# Mutating a minibinder against African swine fever virus DNA polymerase X

Target, the repair DNA polymerase X of African swine fever virus: MLTLIQGKKIVNHLRSRLAFEYNGQLIKILSKNIVAVGSLRREEKMLNDVDLLIIVPEKKLLKHVLPNIRIKGLSFSVKVCGERKCVLFIEWEKKTYQLDLFTALAEEKPYAIFHFTGPVSYLIRIRAALKKKNYKLNQYGLFKNQTLVPLKITTEKELIKELGFTYRIPKKRL

Starting design, a helical minibinder of 78 residues: DEDAEFERAVRRAQARFSGNPELARRFARVMRYFYAWFFDFEEAEAIIEAYASWSDAELEREFDRLERVFAEVARAAQ

Structure prediction before any mutation:
Amino acid sequence: MLTLIQGKKIVNHLRSRLAFEYNGQLIKILSKNIVAVGSLRREEKMLNDVDLLIIVPEKKLLKHVLPNIRIKGLSFSVKVCGERKCVLFIEWEKKTYQLDLFTALAEEKPYAIFHFTGPVSYLIRIRAALKKKNYKLNQYGLFKNQTLVPLKITTEKELIKELGFTYRIPKKRL
Amino acid sequence: DEDAEFERAVRRAQARFSGNPELARRFARVMRYFYAWFFDFEEAEAIIEAYASWSDAELEREFDRLERVFAEVARAAQ
Repeated sequence: MLTLIQGKKIVNHLRSRLAFEYNGQLIKILSKNIVAVGSLRREEKMLNDVDLLIIVPEKKLLKHVLPNIRIKGLSFSVKVCGERKCVLFIEWEKKTYQLDLFTALAEEKPYAIFHFTGPVSYLIRIRAALKKKNYKLNQYGLFKNQTLVPLKITTEKELIKELGFTYRIPKKRL
Repeated sequence: DEDAEFERAVRRAQARFSGNPELARRFARVMRYFYAWFFDFEEAEAIIEAYASWSDAELEREFDRLERVFAEVARAAQ
């Protein structure tokens, strides 16, 4: 458990310190490609963990980013890790905190932000409404008859509006 | 087989609630409803793992909220 203030400090610290090893080289993860999601983005007063979404610029990098993640100047251990999710325990200011890292490709970004921001109750309302119209929404995209439906959107706000819903700021999603 | 793997994940997480059998049954119902209707296997499994770290009180409040949403969604589908 940590406070919202502590979570924001951890994220701020991490924004310049994430990197991954690729072909023997250390590649920095730019701050613009790191999005705070989950309960922190919803501004809950108490957090169980810190959730970060990393935008990966090229599909070929997906298998390398999280499995080879590095955090400059911070001790951590890996609980579980795959291409799309990595759970870390970080040592910060003499305490251990859970850090969840997720990845998404650039074309997935609005869908991933929407999914990982939650809360689950809100996602269910939206997904149920879309299912009634024979659409499937997940963290990767919008689908009809198992086929990707291309939307001309670039942001979470544009996505939500294009899907036919009123945009609600993360803290008011329920 | 993802269905079998999902059920194993639910049962594994249920062990956390051995002192609260009513919450354990409620947990399983909610997770199965997620997997059946709303979330892909990968998404549902991640939610199981997230909830396993929550207190009984937090889960009770969340399930109260979710069950109201389930009822709302079911009525809208009629």

The site centres on a target helix where Val120, Leu123, Ile124 and Ala128 form a nonpolar surface, bordered by the positively charged Arg125, Arg127, Lys131 and Lys132. The binder covers it with helices 2 and 4 and the loop after helix 2, while acidic residues in that loop and helix 3 reach toward target Lys85, Lys136, Asn138 and Tyr140.

All structures and binding outcomes here are computed predictions, and none comes from an assay. Each candidate is built on and compared with the current lead, which at first is the starting design.

## Ala77→Leu

Binder Ala77, at the end of helix 4, has no consistent contact with the target. With leucine in its place, the candidate ranks about level with the current lead and is not kept. The longer side chain reaches target Lys132, but this contact at the rim appears to add little by itself.

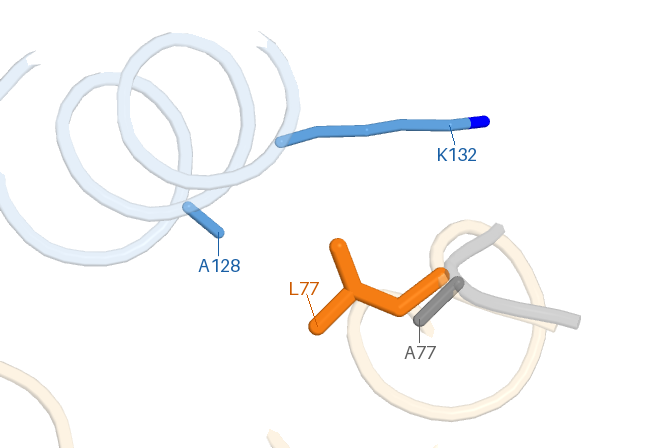
Ala77→Leu beside target Ala128 and Lys132, with the old side chain in gray, the new one in orange and target residues in blue. Each close-up shows one of several predicted models, with close polar atoms joined by dashes; the description keeps to bonds found in a majority of the models.

## Ala46→Asp, Ala50→Glu and Ala77→Leu

Leu77 now comes with two acidic mutations in binder helix 3, where Ala46 only grazes target Lys85 and Ala50 has no regular partner. The candidate comes out ahead in the prediction and becomes the current lead.

Asp46 lies against target Lys85 and forms a salt bridge with it. Glu50 sits near the like charges of target Asp49 and Asp100, and Leu77 just brushes target Ala128 and Lys132. The salt bridge is the most plausible benefit, although no candidate isolates it.

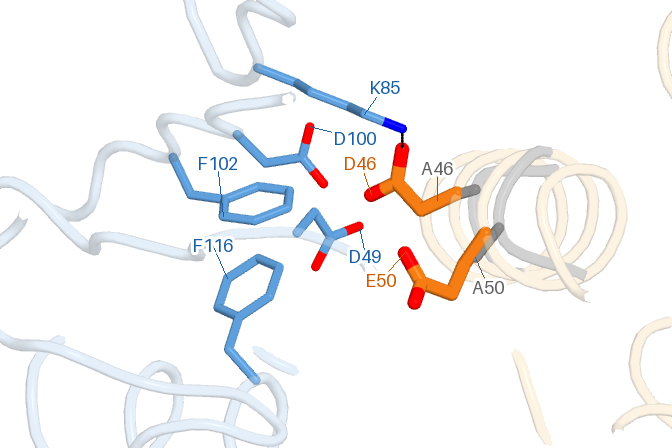
Ala46→Asp and Ala50→Glu with target Asp49, Lys85, Asp100, Phe102 and Phe116.

## Phe38→Ile, Phe39→Asn and Ile47→Ser

Binder Phe38 rests on target Ile124 and Ala128, Phe39 nestles among target His115, Val120, Leu123, Ile124 and Arg127, and Ile47 meets target Val120. Replacing all three puts the candidate far behind, and the current lead stands.

The prediction finds no reliable placement for this binder, so new contacts cannot be described. Removing two aromatic rings and adding two polar groups probably dismantles the hydrophobic centre of the interface, but each mutation's share is unknown.

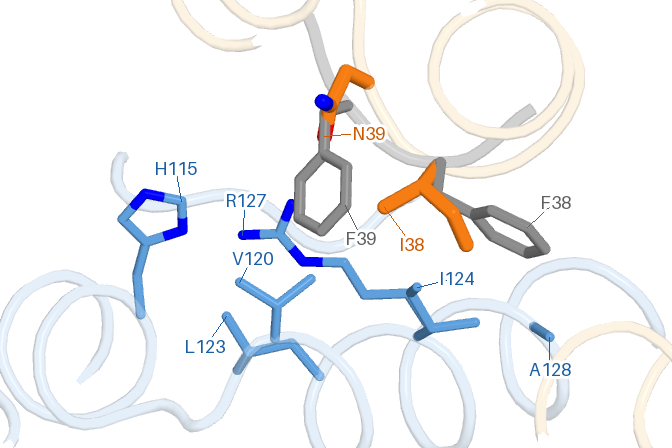
Phe38→Ile and Phe39→Asn with target His115, Val120, Leu123, Ile124, Arg127 and Ala128.

## Trp54→Val

Binder Trp54, in the loop between helices 3 and 4, makes glancing contact with target Asn48. Valine leaves the ranking essentially unchanged and is not adopted. It skims Asn48 too, while small gains and losses occur elsewhere, suggesting that the large ring is dispensable here.

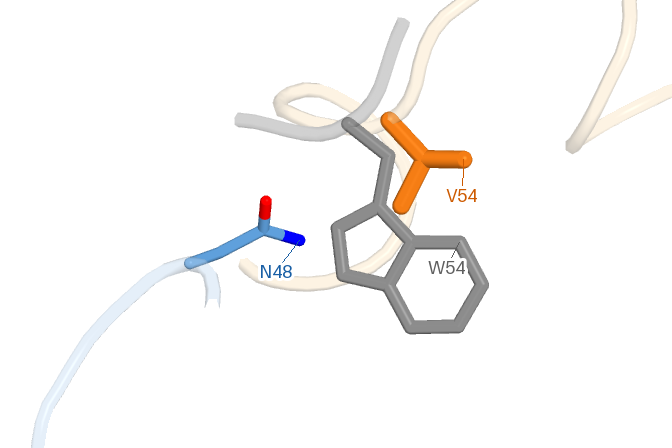
Trp54→Val next to target Asn48.

## Leu66→His

In binder helix 4, Leu66 leans on target Ser121. The histidine candidate ranks lower, so leucine stays.

His66 touches both Val120 and Ser121 of the target, and other binder residues gain contacts too, so the contacts alone do not explain the drop. One possibility is that the polar imidazole gives up water beside Val120 without a hydrogen bond in return.

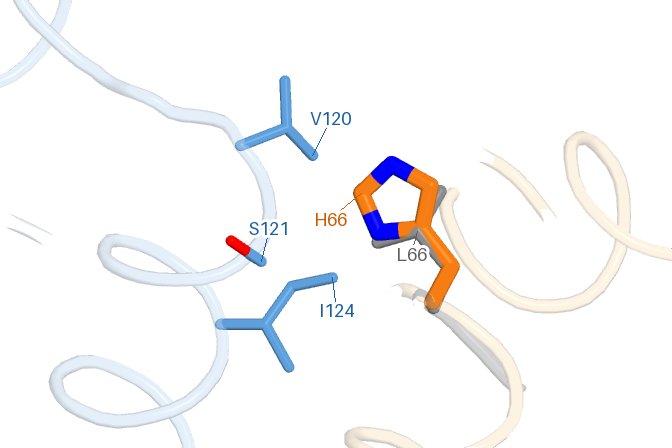
Leu66→His with target Val120, Ser121 and Ile124.

## Glu58→Ser

Binder Glu58, early in helix 4, only just reaches target Asn48. Shortening it to serine produces a near tie, and the current lead is retained. Ser58 has no lasting target contact. Elsewhere, binder Glu49 loses its salt bridge to target Lys85 while some packing is gained, changes that may offset each other.

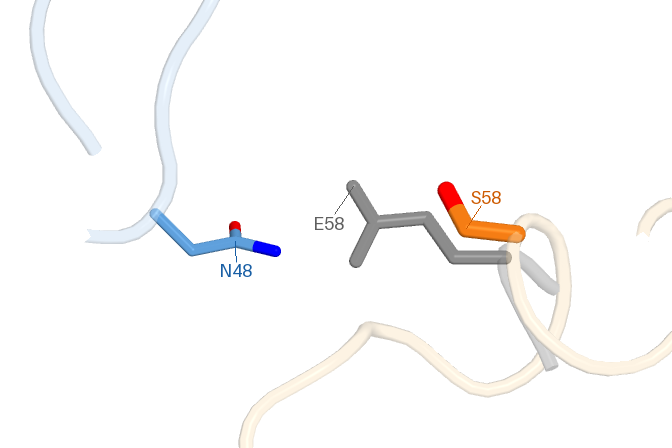
Glu58→Ser near target Asn48.

## Glu42→Asp and Val69→Gln

Binder Glu42 in helix 3 hydrogen-bonds to target Tyr140, and Val69 in helix 4 sits against target Ile124 and Arg125. Mutated together, they rank far lower, and neither change is kept.

Asp42 preserves the bond to Tyr140. Gln69 contacts target Ser121 and Ile124 and hydrogen-bonds to the Ser121 backbone, but binder Glu72 loses its salt bridge to target Arg125, and binder Phe39 leaves target His115. A polar amide on the nonpolar surface is the likelier cause, though the shorter acid may contribute.

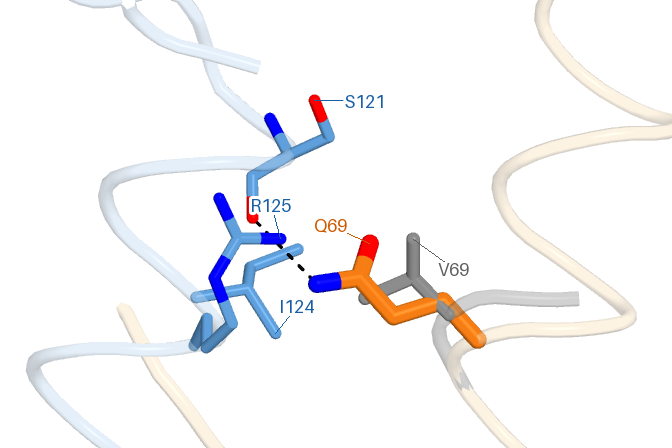
Val69→Gln with target Ser121, Ile124 and Arg125.

## Phe38→Tyr

This mutation adds a hydroxyl to binder Phe38, which ends helix 2, covers target Ile124 and Ala128, and makes a backbone hydrogen bond to target Arg127. The candidate comes out behind and is set aside.

Tyr38 retains all these interactions, although packing is lost between binder Phe39 and target His115 and between binder Asp46 and target Lys85. The hydroxyl may be poorly accommodated, or may nudge neighbouring residues out of place.

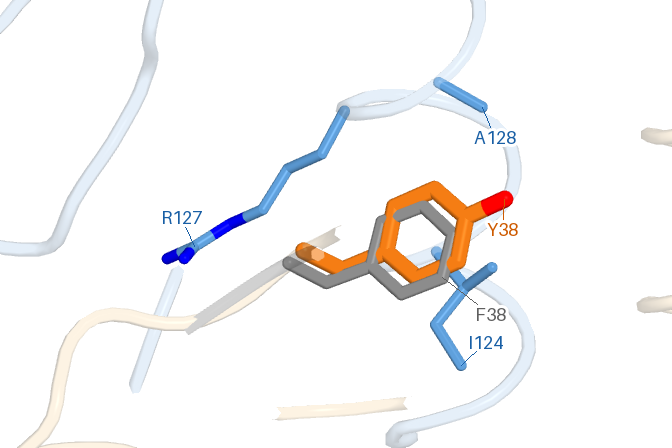
Phe38→Tyr with target Ile124, Arg127 and Ala128.

## Glu49→Asp and Glu58→Gln

Binder Glu49 in helix 3 forms a salt bridge with target Lys85, while Glu58 lightly touches target Asn48. This pair of mutations ranks slightly higher, and both pass into the current lead.

Binder Asp49 holds the salt bridge with a shorter side chain, and Gln58 hydrogen-bonds to Asn48. Either the less flexible acid or the new amide interaction could account for the small gain.

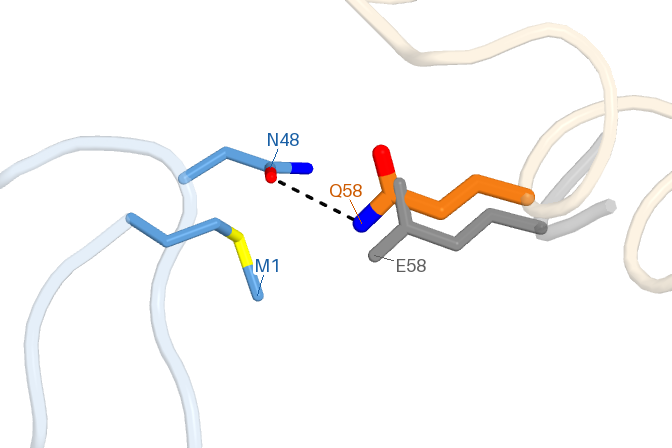
Glu58→Gln with target Met1 and Asn48.

## Trp54→His

In the current lead, binder Trp54 lies more fully against target Asn48. Histidine neither raises nor lowers the rank appreciably, so tryptophan remains. His54 hydrogen-bonds to Asn48, apparently a fair exchange for the larger ring's packing.

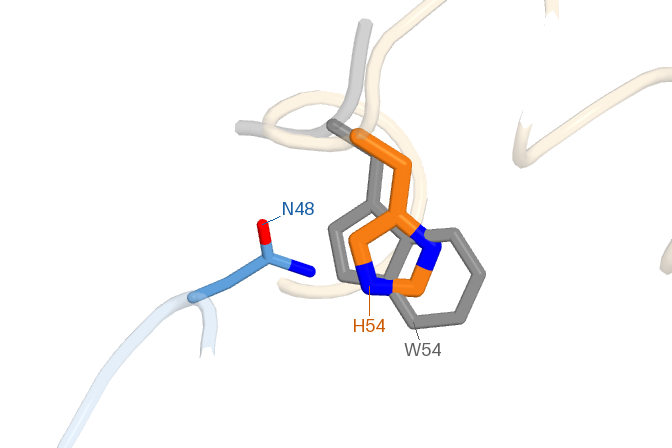
Trp54→His next to target Asn48.

## Trp54→Lys

Lysine is next to replace the binder ring that rests on target Asn48. This candidate falls behind in the prediction and is dropped.

Lys54 scarcely reaches Asn48. Valine's equally light contact is tolerated in an earlier lead, so lost packing is an incomplete explanation. Adding positive charge near a site rich in lysine and arginine may also cost something.

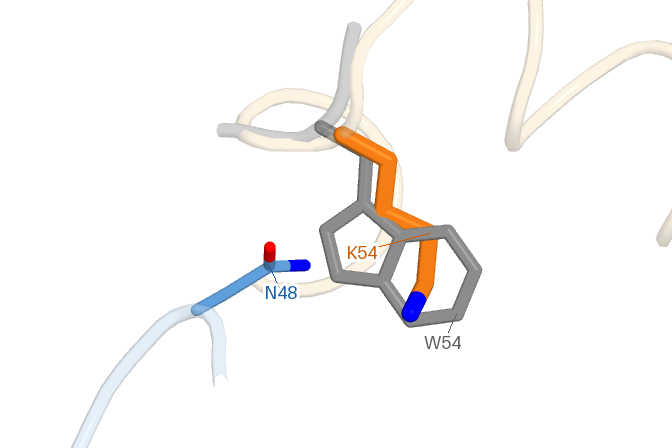
Trp54→Lys next to target Asn48.

## Phe38→Ser

Serine removes the ring with which binder Phe38 covers target Ile124 and Ala128. The candidate ranks far lower and is not carried forward.

The backbone hydrogen bond to target Arg127 survives, but the side-chain packing disappears, and neighbouring binder Phe39 loses touch with target His115 and Val120. This single mutation suggests that a bulky residue at 38 both covers the target helix and helps seat Phe39.

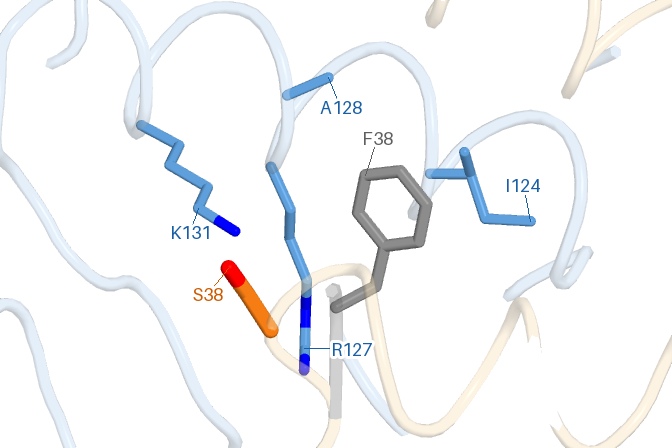
Phe38→Ser with target Ile124, Arg127, Ala128 and Lys131.

## Glu43→Tyr, Ile47→Met and Trp54→Leu

Binder Glu43 in helix 3 fits against target His115 and Asn138, pairs with the charge of target Arg127 and hydrogen-bonds to the backbone of target Gln139. Binder Ile47 and Trp54 contact target Val120 and Asn48, respectively. The triple mutant comes out far behind, leaving the current lead in place.

Tyr43 lies against His115 and Arg127 without the salt bridge or hydrogen bond, and binder Phe38 loses its backbone bond to Arg127. Met47 still meets Val120, and Leu54 grazes Asn48. Disruption of the polar network around Arg127 is the likeliest reason, though the three effects cannot be separated.

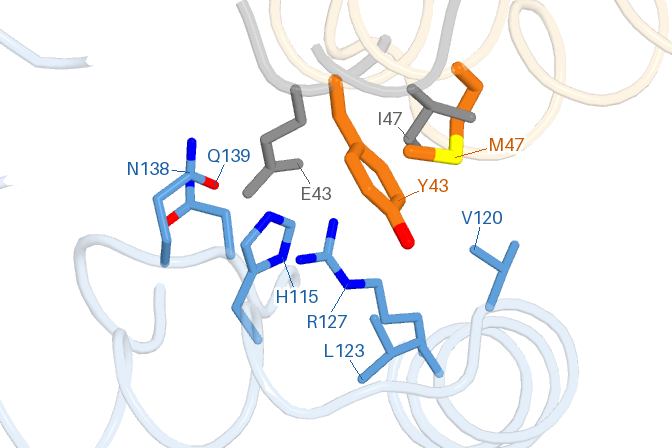
Glu43→Tyr and Ile47→Met with target His115, Val120, Leu123, Arg127, Asn138 and Gln139.

## Phe38→Trp

Here an indole replaces the phenyl ring of binder Phe38 over target Ile124 and Ala128. The candidate comes out slightly ahead and takes over as the current lead.

Trp38 keeps the old interactions and extends along target Arg127 and Lys131, although binder Trp37 gives up its backbone hydrogen bond to Lys131. The broader ring probably gains by covering the hydrocarbon stems of these basic residues, contacts that tyrosine does not make.

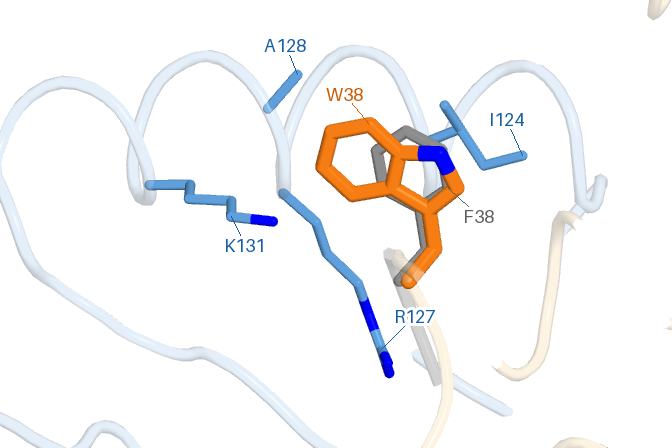
Phe38→Trp with target Ile124, Arg127, Ala128 and Lys131.

## Asp49→Glu

Binder Asp49, salt-bridged to target Lys85, returns to the glutamate of the starting design. The prediction places this candidate far lower, so aspartate is retained.

Glu49 only brushes target Lys79 and Lys85, with no salt bridge. Binder Trp38 also loses its packing against target Arg127 and Lys131, and binder Phe39 leaves target Val120. Because glutamate does form the bridge in earlier leads, the preference for the shorter acid seems to depend on the surrounding mutations.

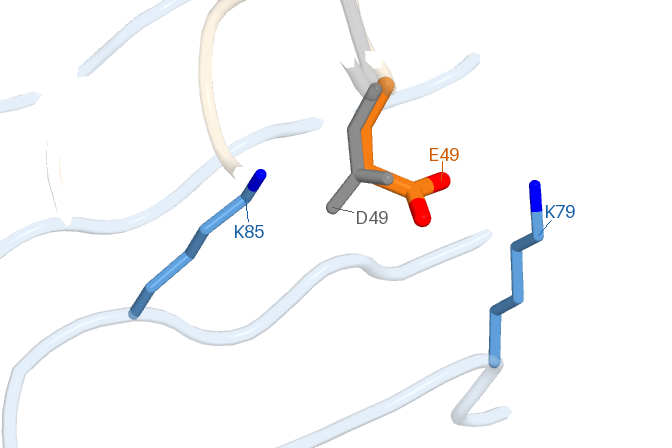
Binder Asp49→Glu with target Lys79 and Lys85.

## Phe34→Ile

Binder Phe34 in helix 2 presses against target Val120 and Ile124. With isoleucine, the candidate ranks slightly higher and becomes the current lead.

Ile34 makes only faint contact with those residues, but binder Phe70 now reaches target Ile124 and binder Arg65 meets target Ser121. The smaller side chain may let helix 4 settle closer, so a mutation's benefit can lie outside its own contacts.

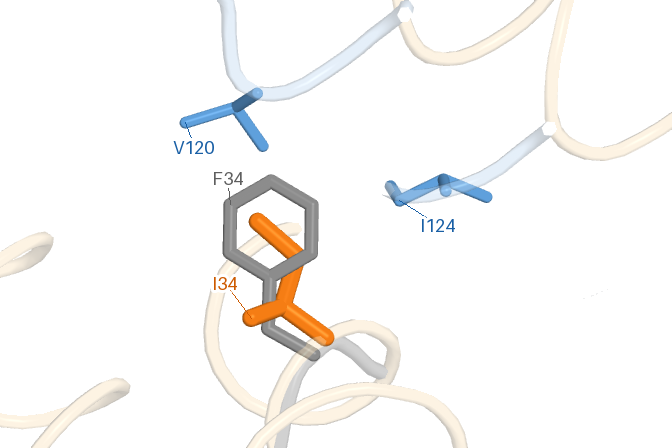
Phe34→Ile with target Val120 and Ile124.

## Trp38→Glu and Leu66→Trp

Binder Trp38 spans target Ile124, Arg127, Ala128 and Lys131, while Leu66 sits on target Val120 and Ser121. Changing both sends the candidate far behind, and it is discarded.

The binder shifts on the target. Glu38 lies against target Arg127 and Lys136, Trp66 extends to target Ile124, and binder Asp40 loses its bonds to target Lys136 and Asn138. Charge in place of a ring and extra bulk in helix 4 could each drive the displacement.

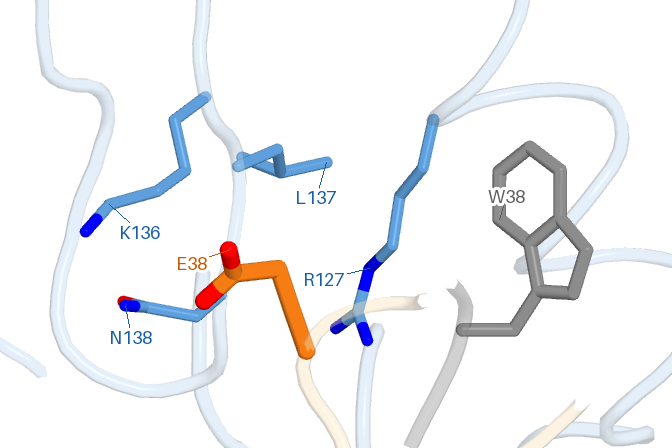
Trp38→Glu with target Arg127, Lys136, Leu137 and Asn138, the old binder superimposed on the new pose.

## The final design

The best design overall: DEDAEFERAVRRAQARFSGNPELARRFARVMRYIYAWWFDFEEAEDIIDEYASWSDAQLEREFDRLERVFAEVARALQ

It carries Phe34→Ile, Phe38→Trp, Ala46→Asp, Glu49→Asp, Ala50→Glu, Glu58→Gln and Ala77→Leu. It ranks far higher than the starting design, and its interface is predicted with confidence.

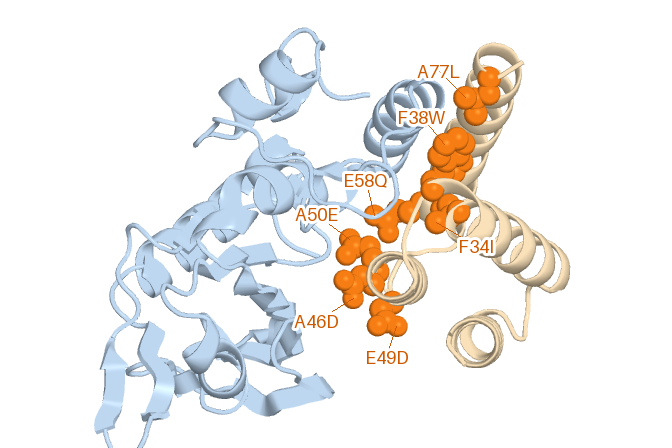
The whole final complex, with the target in pale blue, the binder in pale orange and side chains that differ from the start as orange spheres.

## What this target wants from a binder

The predictions favor a hydrophobic centre over target Val120, Ile124 and Ala128. Binder position 38 does best with tryptophan, closely followed by phenylalanine. Binder Phe39, Ile47, Leu66 and Val69 extend this surface, though among these only Leu66 is tested alone. At binder position 34, isoleucine is slightly preferred to phenylalanine.

Around the centre, the favored designs match binder acids to target bases: Asp40 to Lys136, Glu43 to Arg127, Asp46 and Asp49 to Lys85, and Glu72 to Arg125. Length can matter as well as charge, as binder position 49 shows. Binder positions 54 and 58, near target Asn48, are more tolerant.

The predictions disfavor serine or tyrosine at binder position 38, histidine at 66, lysine at 54 and, in a late lead, glutamate at 49. They also weigh against combinations that make the centre polar or remove Glu43, even when new contacts appear in exchange.